Side-chain swaps in a minibinder against a DUF5655 protein

Our target was a DUF5655 domain-containing protein from the Terrabacteria group. Its site lay mostly across strands and their neighboring loops, a surface mixing arginines with nonpolar side chains. Every structure and outcome here was a computational prediction, and none came from an assay.

The target sequence: MTWTCPHCARRFGRRNQSHECAPALTVEEYFSTGPAFERPIFEVVREHLESLGPVVVEPVQVGVFFKRSRMFAELRPRTRWVVLSFVVPGVVSSDRVTRRMAVSSNRTYHLTRLRSPSDVDEEVRSWLTEAYLSSPV

The starting binder, 66 residues long: SLKESFKELMKDEKFRYYYRETMYYLDKGKFSETMKYLRKLENFIDDRGFDDVLIYIQAFFFFIFQ

Computed backbone of the complex, before any changes:
């Protein structure tokens, strides 16, 4: 379940969630600055996630959040790559995962680096799919 | 170690300023100001190659904002 604030149009996981009521960044506003290589990577990630079902896409100053009732993935641009973070129930053992942090018995936070849209391949798509499907509605 | 990396970063006045402002606005519930200073904080850490601190900060805010 998600709630859209009627004043600022930002989306939250809880109805009437307390927040600073400021306008959400549009995708166009977010990509008006920052590194040019980020947008093609974002578009491939977003397209995959949206093909799975409803997803809240929330651009913010630090990057882009992807949510259902809560955040399950995010993109954070760096100088030479975009960091994709995602939460899945198990541990992903791929060498492409740069860091892992267990956050609960059934949630592990993972980081991987994406340098181009082609890095969003079947393996990465499978991680995003699992993160989406395992995330609470 | 993460503790030693934080200790090294804390020597820098600009790091201390960005960290303090980020935590101050987080405590006040000021989302836009928190994100503004968080971006500056993360860029500062990244520029100096403290990946262990950077990832800790990313994880911390990931779970606060979900």
């Amino acid at each position: 379940m998600t709630w859209t604030c009627p004043h600022c149009a930002r989306r939250f996981g809880r109805r009437n969630q307390s927040h600073e009521c400021a306008p959400a960044l549009t995708v166009e506003e977010y990509f008006s600055t920052g590194p040019a290589f980020e947008r093609p990577i974002f578009e491939v990630v977003r397209e995959h996630l949206e093909s799975l079902g409803p997803v809240v896409v929330e651009p913010v100053q630090v990057g882009v959040f992807f949510k259902r009732s809560r955040m399950f993935a995010e993109l954070r641009p760096r100088t030479r790559w975009v960091v994709l973070s995602f939460v899945v129930p198990g541990v992903v053992s791929s060498d492409r995962v740069t860091r892992r942090m267990a956050v609960s018995s059934n949630r592990t936070y993972h980081l991987t680096r994406l340098r181009s849209p082609s890095d969003v391949d079947e393996e990465v798509r499978s991680w995003l799919t699992e993160a989406y499907l395992s995330s609470p509605v | 170690s993460l503790k030693e990396s934080f200790k090294e970063l804390m020597k820098d006045e600009k790091f201390r300023y960005y960290y303090r402002e980020t935590m101050y606005y987080l405590d006040k519930g000021k989302f836009s100001e928190t994100m503004k200073y968080l971006r500056k904080l993360e860029n500062f850490i990244d520029d100096r190659g403290f990946d262990d601190v950077l990832i800790y900060i990313q994880a911390f805010f990931f779970f606060i904002f979900q």

The binder met the site with its third and fourth helices. Helix 3 ran past target Val60, Gln61 and Val62 toward Arg76 and Arg78, while helix 4 lay over target Val87, Met101 and Tyr109. Each variant made one swap in the best design so far, the incumbent, and was compared with it.

1. Per the model, Phe62Val moved binding sharply downward from the starting design. On helix 4, the phenylalanine had rested against target Met71, Phe72, Ala73, Glu74, Val87 and Tyr109. With valine, the binder could not be placed reliably, perhaps because so short a side chain could not span that surface. Phe62 stayed.

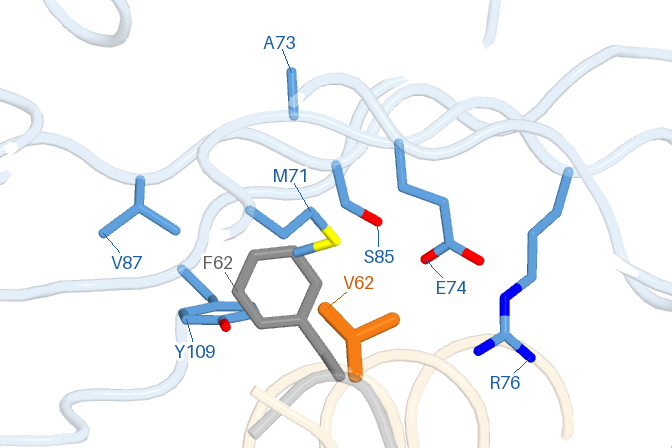
Phe62Val, with the old side chain in gray, the new one in orange, and target residues including Met71, Val87 and Tyr109 in blue. Each close-up shows one of several predicted models, with close polar atoms joined by dashes; the text counts only contacts that most of the models share.

2. Next we had Glu42Gln, which as modeled appeared to impair binding. The glutamate, on helix 3, had formed salt bridges with target Arg76 and Arg78. Glutamine, similar in size but neutral, made only a hydrogen bond to Arg76. A new backbone hydrogen bond between binder Gly29 and target Glu20 apparently did not repay the lost charge, and Glu42 was retained.

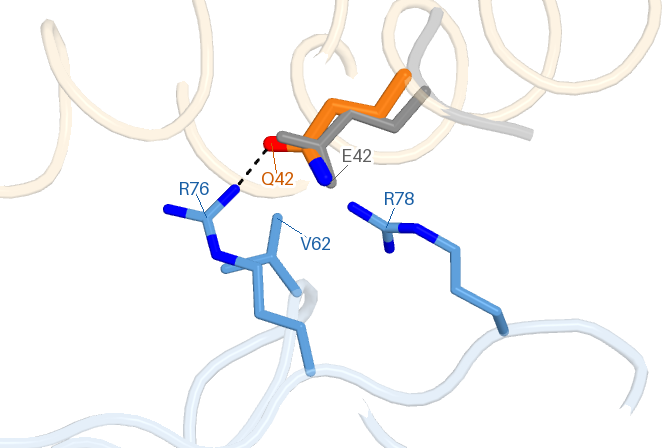
Glu42Gln beside target Val62, Arg76 and Arg78.

3. After Phe62Tyr, the predicted interface was plausibly more stable. The ring still lay against target Met71, Val87 and Tyr109, left Phe72, Ala73 and Glu74, and gained Val103 and a hydrogen bond to the Met71 backbone. Elsewhere, binder Asp46 engaged target Arg78 and Trp81, while binder Leu54, Ala59 and Phe63 lost some packing. The added hydroxyl may have anchored the ring, and this variant became the incumbent.

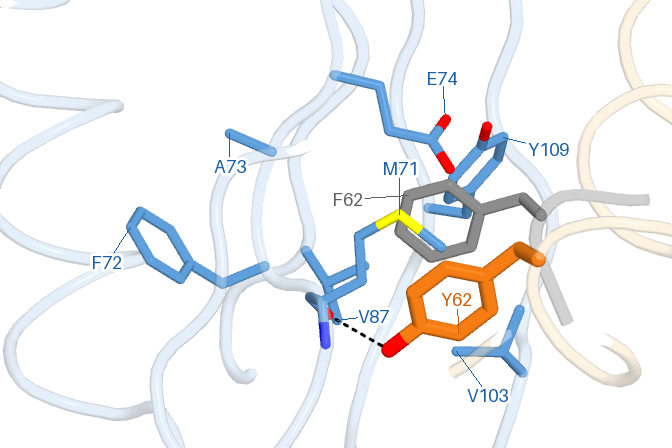
Phe62Tyr among target Met71, Val87, Val103 and Tyr109.

4. The computed effect of Tyr62Ile on binding was strongly unfavorable. Tyrosine had supplied both a flat packing face and a bond to the target's Met71 backbone. Isoleucine could offer neither, and no dependable complex emerged. Being hydrophobic was apparently not enough, so Tyr62 remained.

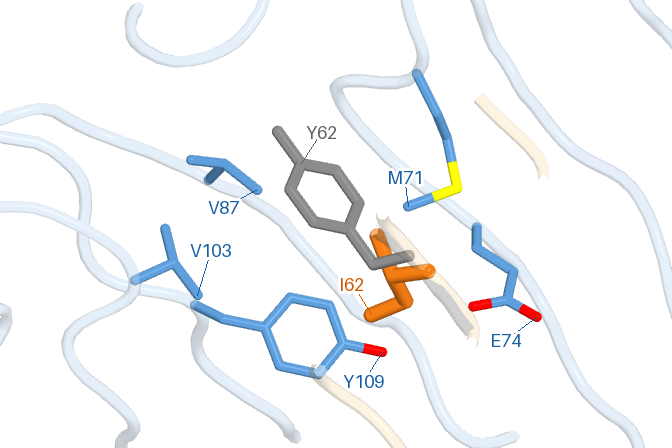
Tyr62Ile with target Met71, Glu74, Val87 and Tyr109.

5. With Asp51Ala, modeled binding fell far below the incumbent's. This helix 4 aspartate had leaned on target Arg99 and formed a salt bridge with Arg113. Alanine left the binder's position uncertain, which suggested that the charge pair helped locate this end of the helix. The swap was dropped.

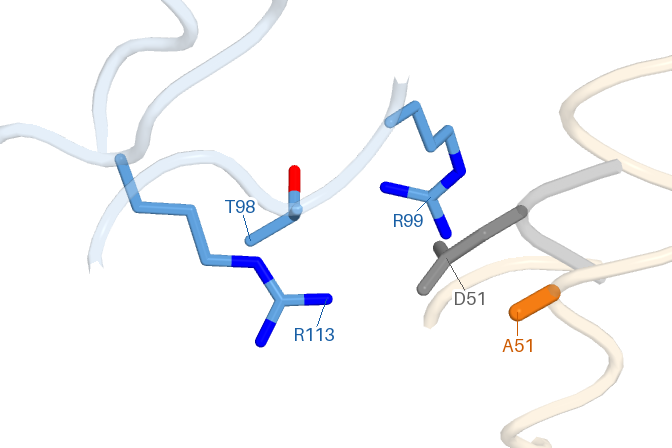
Asp51Ala near target Thr98, Arg99 and Arg113.

6. Modeled next was Met35Gln, and it appeared to enhance binding greatly. On helix 3, glutamine preserved methionine's packing against target Val60, Gln61 and Val62 and added a hydrogen bond to the Gln61 backbone. Binder Asn43 also bonded to target Thr79, and binder Phe65 met the target's own Phe65, though binder Phe31 and Glu42 lost packing. The amide probably helped by satisfying an exposed backbone group, and the new incumbent carried both Gln35 and Tyr62.

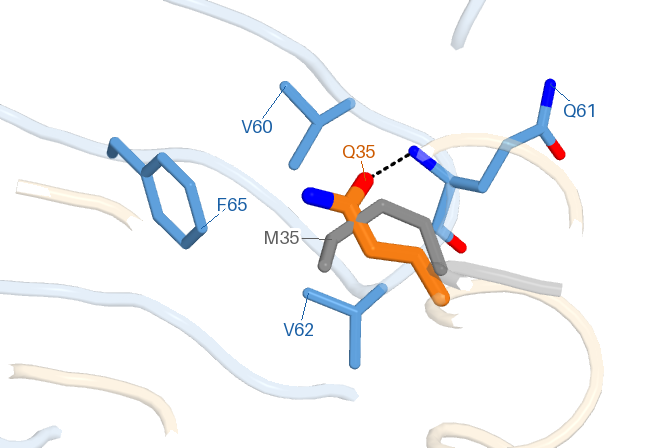
Met35Gln alongside target Val60, Gln61, Val62 and Phe65.

7. The computed interface after Tyr62Val was plausibly far less stable. The ring had touched target Met71, Val87 and Tyr109, and without it the model settled on no trustworthy arrangement. Gln35 apparently could not make up for the missing ring and its hydrogen bond. The incumbent stood.

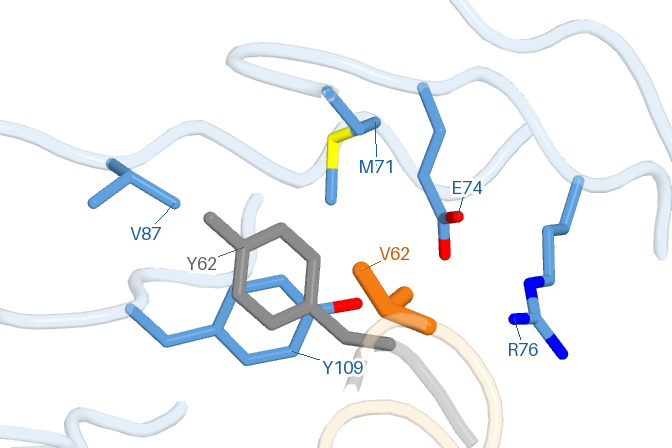
Tyr62Val with target Met71, Arg76, Val87 and Tyr109.

8. For Glu42Arg, the predicted effect on binding was severely unfavorable. The swap put a positive charge where glutamate had paired with target Arg76 and Arg78. Repulsion was a likely cause, although there was no reliable structure to inspect. Glu42 stayed, having now outperformed both a neutral and a positive replacement.

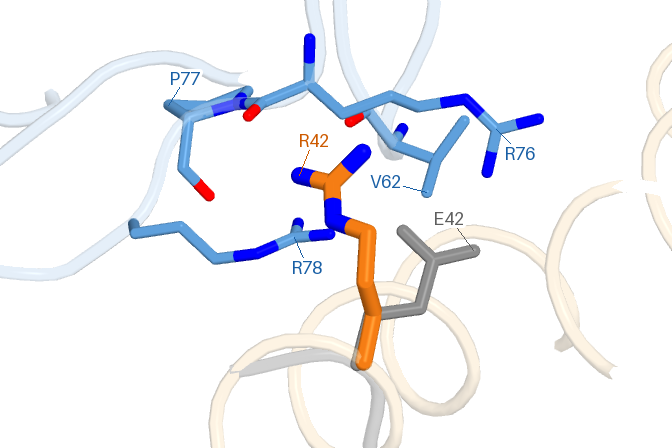
Glu42Arg, laid onto the earlier design's pose, near target Arg76, Pro77 and Arg78.

9. According to the model, Tyr56Met moved binding neither appreciably up nor down. The helix 4 tyrosine had rested on target Met101, which the new methionine only grazed, while binder Gln58 gained a hydrogen bond to target Tyr109. Either the changes offset each other or the original contact mattered little. The incumbent kept Tyr56.

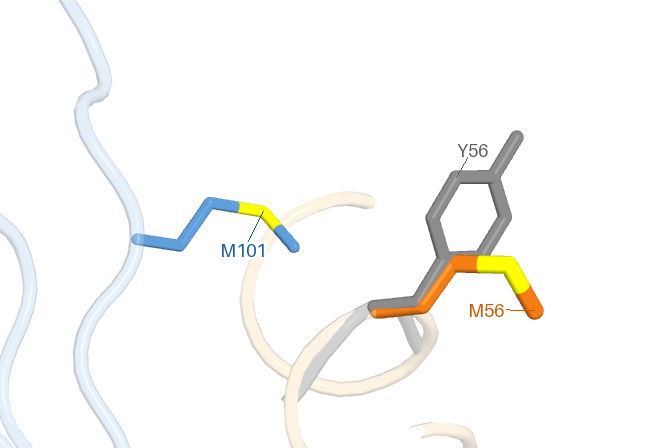
Tyr56Met next to target Met101.

10. Then came Ala59Met, which in the model appeared to impair binding badly. Alanine, in the middle of helix 4, had sat against target Tyr109; methionine met Met101 instead. A long side chain may have fitted poorly so close to the target, though that exchange of contacts hardly explained the size of the drop. The swap was not kept.

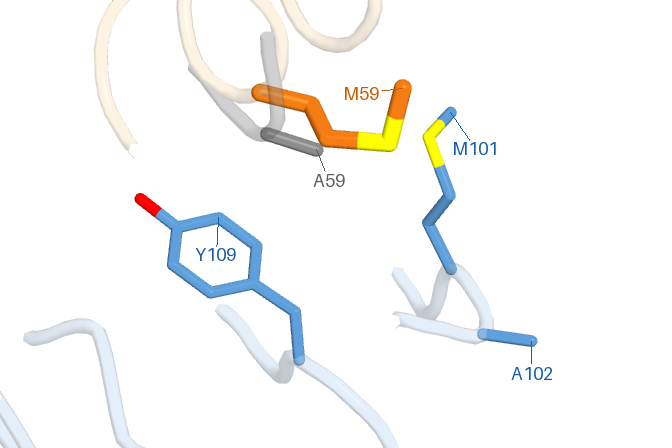
Ala59Met with target Met101, Ala102 and Tyr109.

11. Ala59Val gave a modeled interface that was plausibly more stable. Valine held the contact with target Tyr109 and reached Met101 and Val103 as well. Binder Gln58 gained a hydrogen bond to target Tyr109 and gave up its packing against Leu111. A compact branch seemed to fill space that alanine left open and methionine fitted badly. Val59 joined Gln35 and Tyr62 in the incumbent.

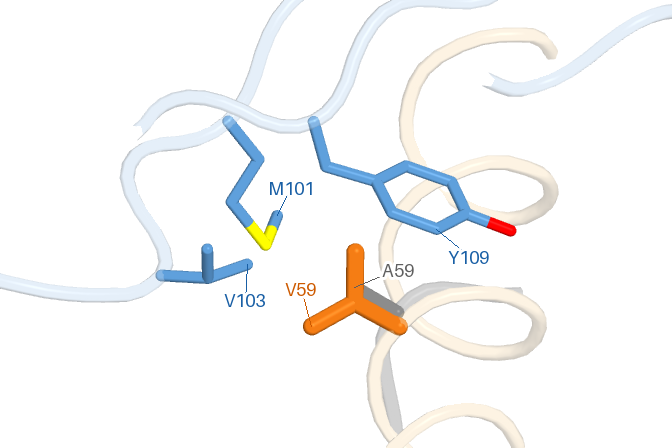
Ala59Val with target Met101, Val103 and Tyr109.

12. On this background, Tyr62Ile came out as highly unfavorable for predicted binding. Where tyrosine had bonded to target Met71 and covered Val87 and Tyr109, isoleucine yielded no convincing placement. The extra packing from binder Val59, one turn away, seemed no substitute, and Tyr62 stayed.

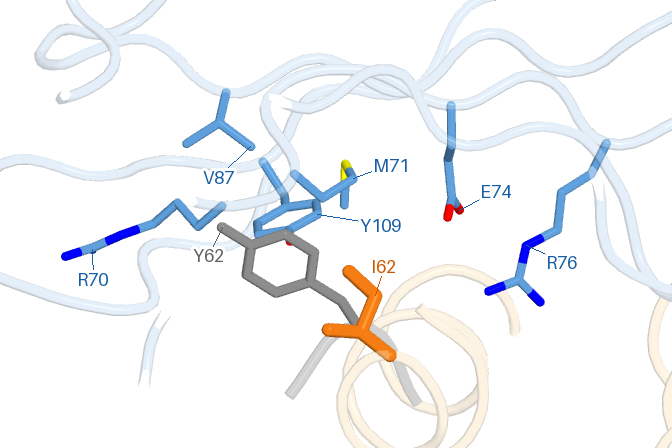
Tyr62Ile among target Arg70, Met71, Val87 and Tyr109.

13. After Asn43Asp, computed binding moved steeply downward. The helix 3 asparagine had lain against target Arg78 and hydrogen-bonded to both the backbone and side chain of Thr79. The aspartate variant could not be positioned with any certainty. We might have expected an acid to suit the nearby arginine, but losing the amide's hydrogen-bond donor, or crowding charge between binder Glu42 and Asp46, may have cost more. Asn43 remained.

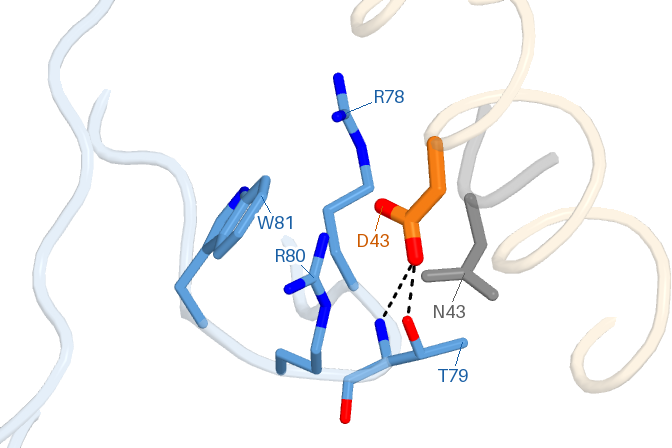
Asn43Asp beside target Arg78, Thr79, Arg80 and Trp81.

14. When Asp46His was modeled, it appeared to weaken binding greatly. The aspartate, further along helix 3, had formed salt bridges with target Arg78 and Arg113 and a hydrogen bond with Trp81. Histidine, bulkier and mostly neutral, probably could not sustain that network, and no well-defined complex resulted. Asp46 was retained.

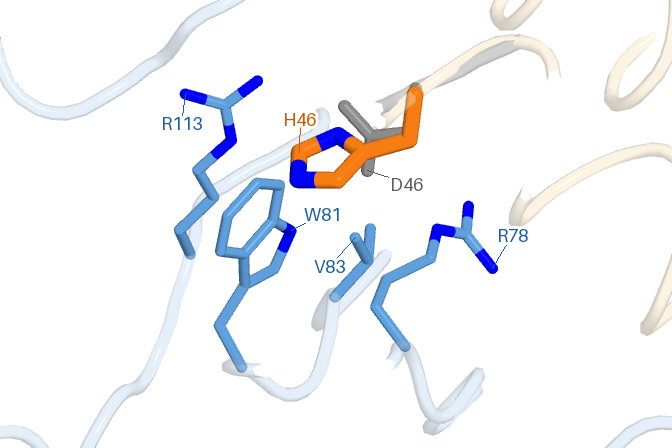
Asp46His, laid onto the earlier design's pose, with target Arg78, Trp81, Val83 and Arg113.

15. With Tyr62Val, now alongside Val59, the predicted interface was plausibly much less stable. This time there was a structure to read: valine touched target Met71 and Tyr109 but lost Val87 and the bond to the Met71 backbone. Helix 3 contacts shifted too, with binder Ser32 and Arg39 bonding to target Gln61 and binder Gln35 leaving target Val60. Valine seemed simply too short, and the incumbent held.

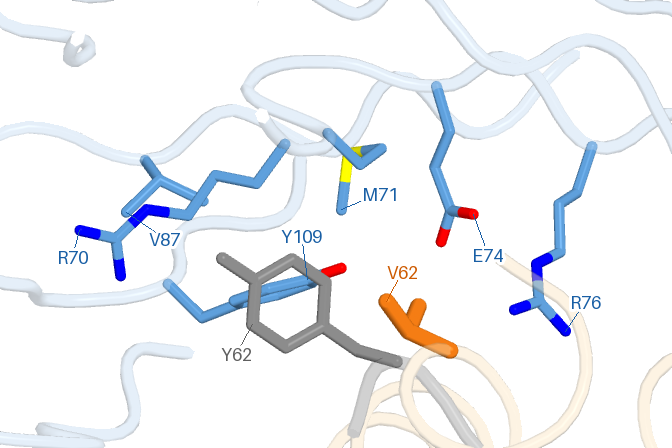
Tyr62Val among target Arg70, Met71, Val87 and Tyr109.

16. The modeled verdict on Tyr62Asn was that binding suffered heavily. Asparagine still touched target Met71 and found hydrogen bonds to Glu74 and Arg76, but it lost the backbone bond and the packing against Val87 and Tyr109. Binder Gln58 also lost its bond to target Tyr109. New polar contacts apparently could not replace the ring, so Tyr62 was kept.

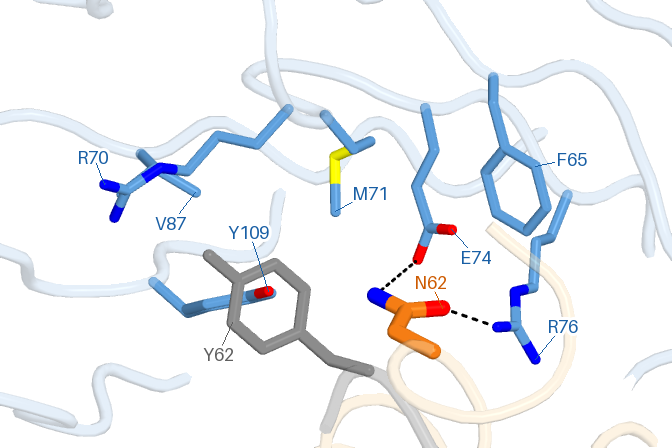
Tyr62Asn with target Met71, Glu74, Arg76, Val87 and Tyr109.

17. Per the model, Tyr56Phe left binding about level with the incumbent. Both rings rested on target Met101, suggesting that the hydroxyl contributed little here. A new hydrogen bond from binder Arg39 to target Tyr30 brought no clear advantage, and the swap was not carried forward.

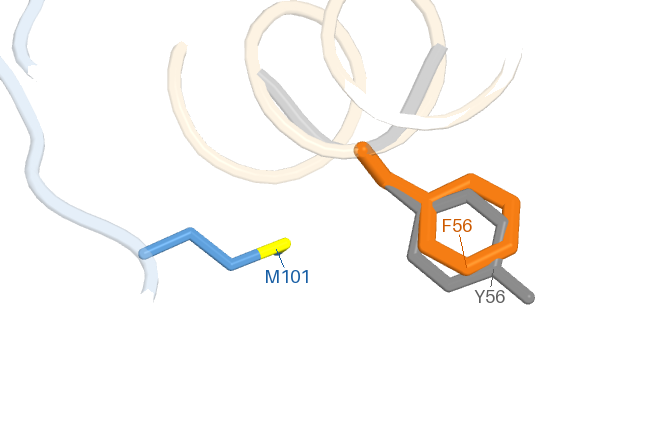
Tyr56Phe next to target Met101.

The best design overall was therefore variant 11, carrying Met35Gln, Ala59Val and Phe62Tyr. It was predicted to bind far better than the start, and its interface was modeled with confidence.

Its sequence: SLKESFKELMKDEKFRYYYRETMYYLDKGKFSETQKYLRKLENFIDDRGFDDVLIYIQVFFYFIFQ

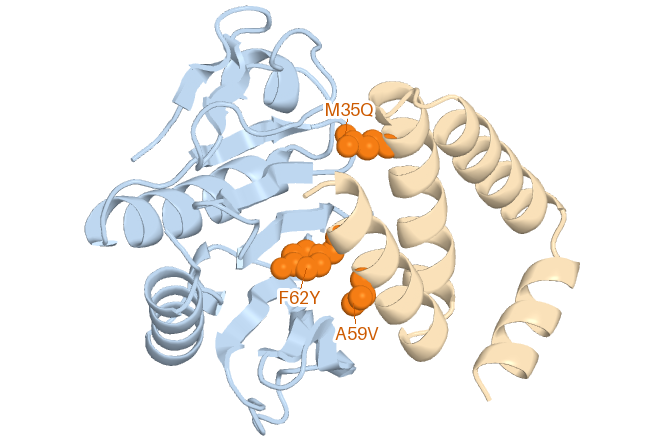
The whole final complex, with the target in pale blue, the binder in pale orange, and binder Gln35, Val59 and Tyr62 as orange spheres.

So what did this target want from a binder? On helix 4, the predictions favored an aromatic ring at position 62, preferably tyrosine, which could cover target Met71, Val87 and Tyr109 while bonding to the backbone. They favored a compact nonpolar valine at 59, and aspartate at 51 facing target Arg113. Position 56 was more forgiving, accepting methionine or phenylalanine with little change.

On helix 3, the predictions favored acids at 42 and 46, opposite target Arg76, Arg78 and Arg113, and amides at 35 and 43, where the backbone of target Gln61 and Thr79 offered hydrogen bonds. They argued against removing or reversing the charges at binder positions 42, 46 and 51, putting a long side chain at 59, or trading the ring at 62 for a branched aliphatic or small polar group. And for all the arginines on this surface, they argued against an extra acid at 43.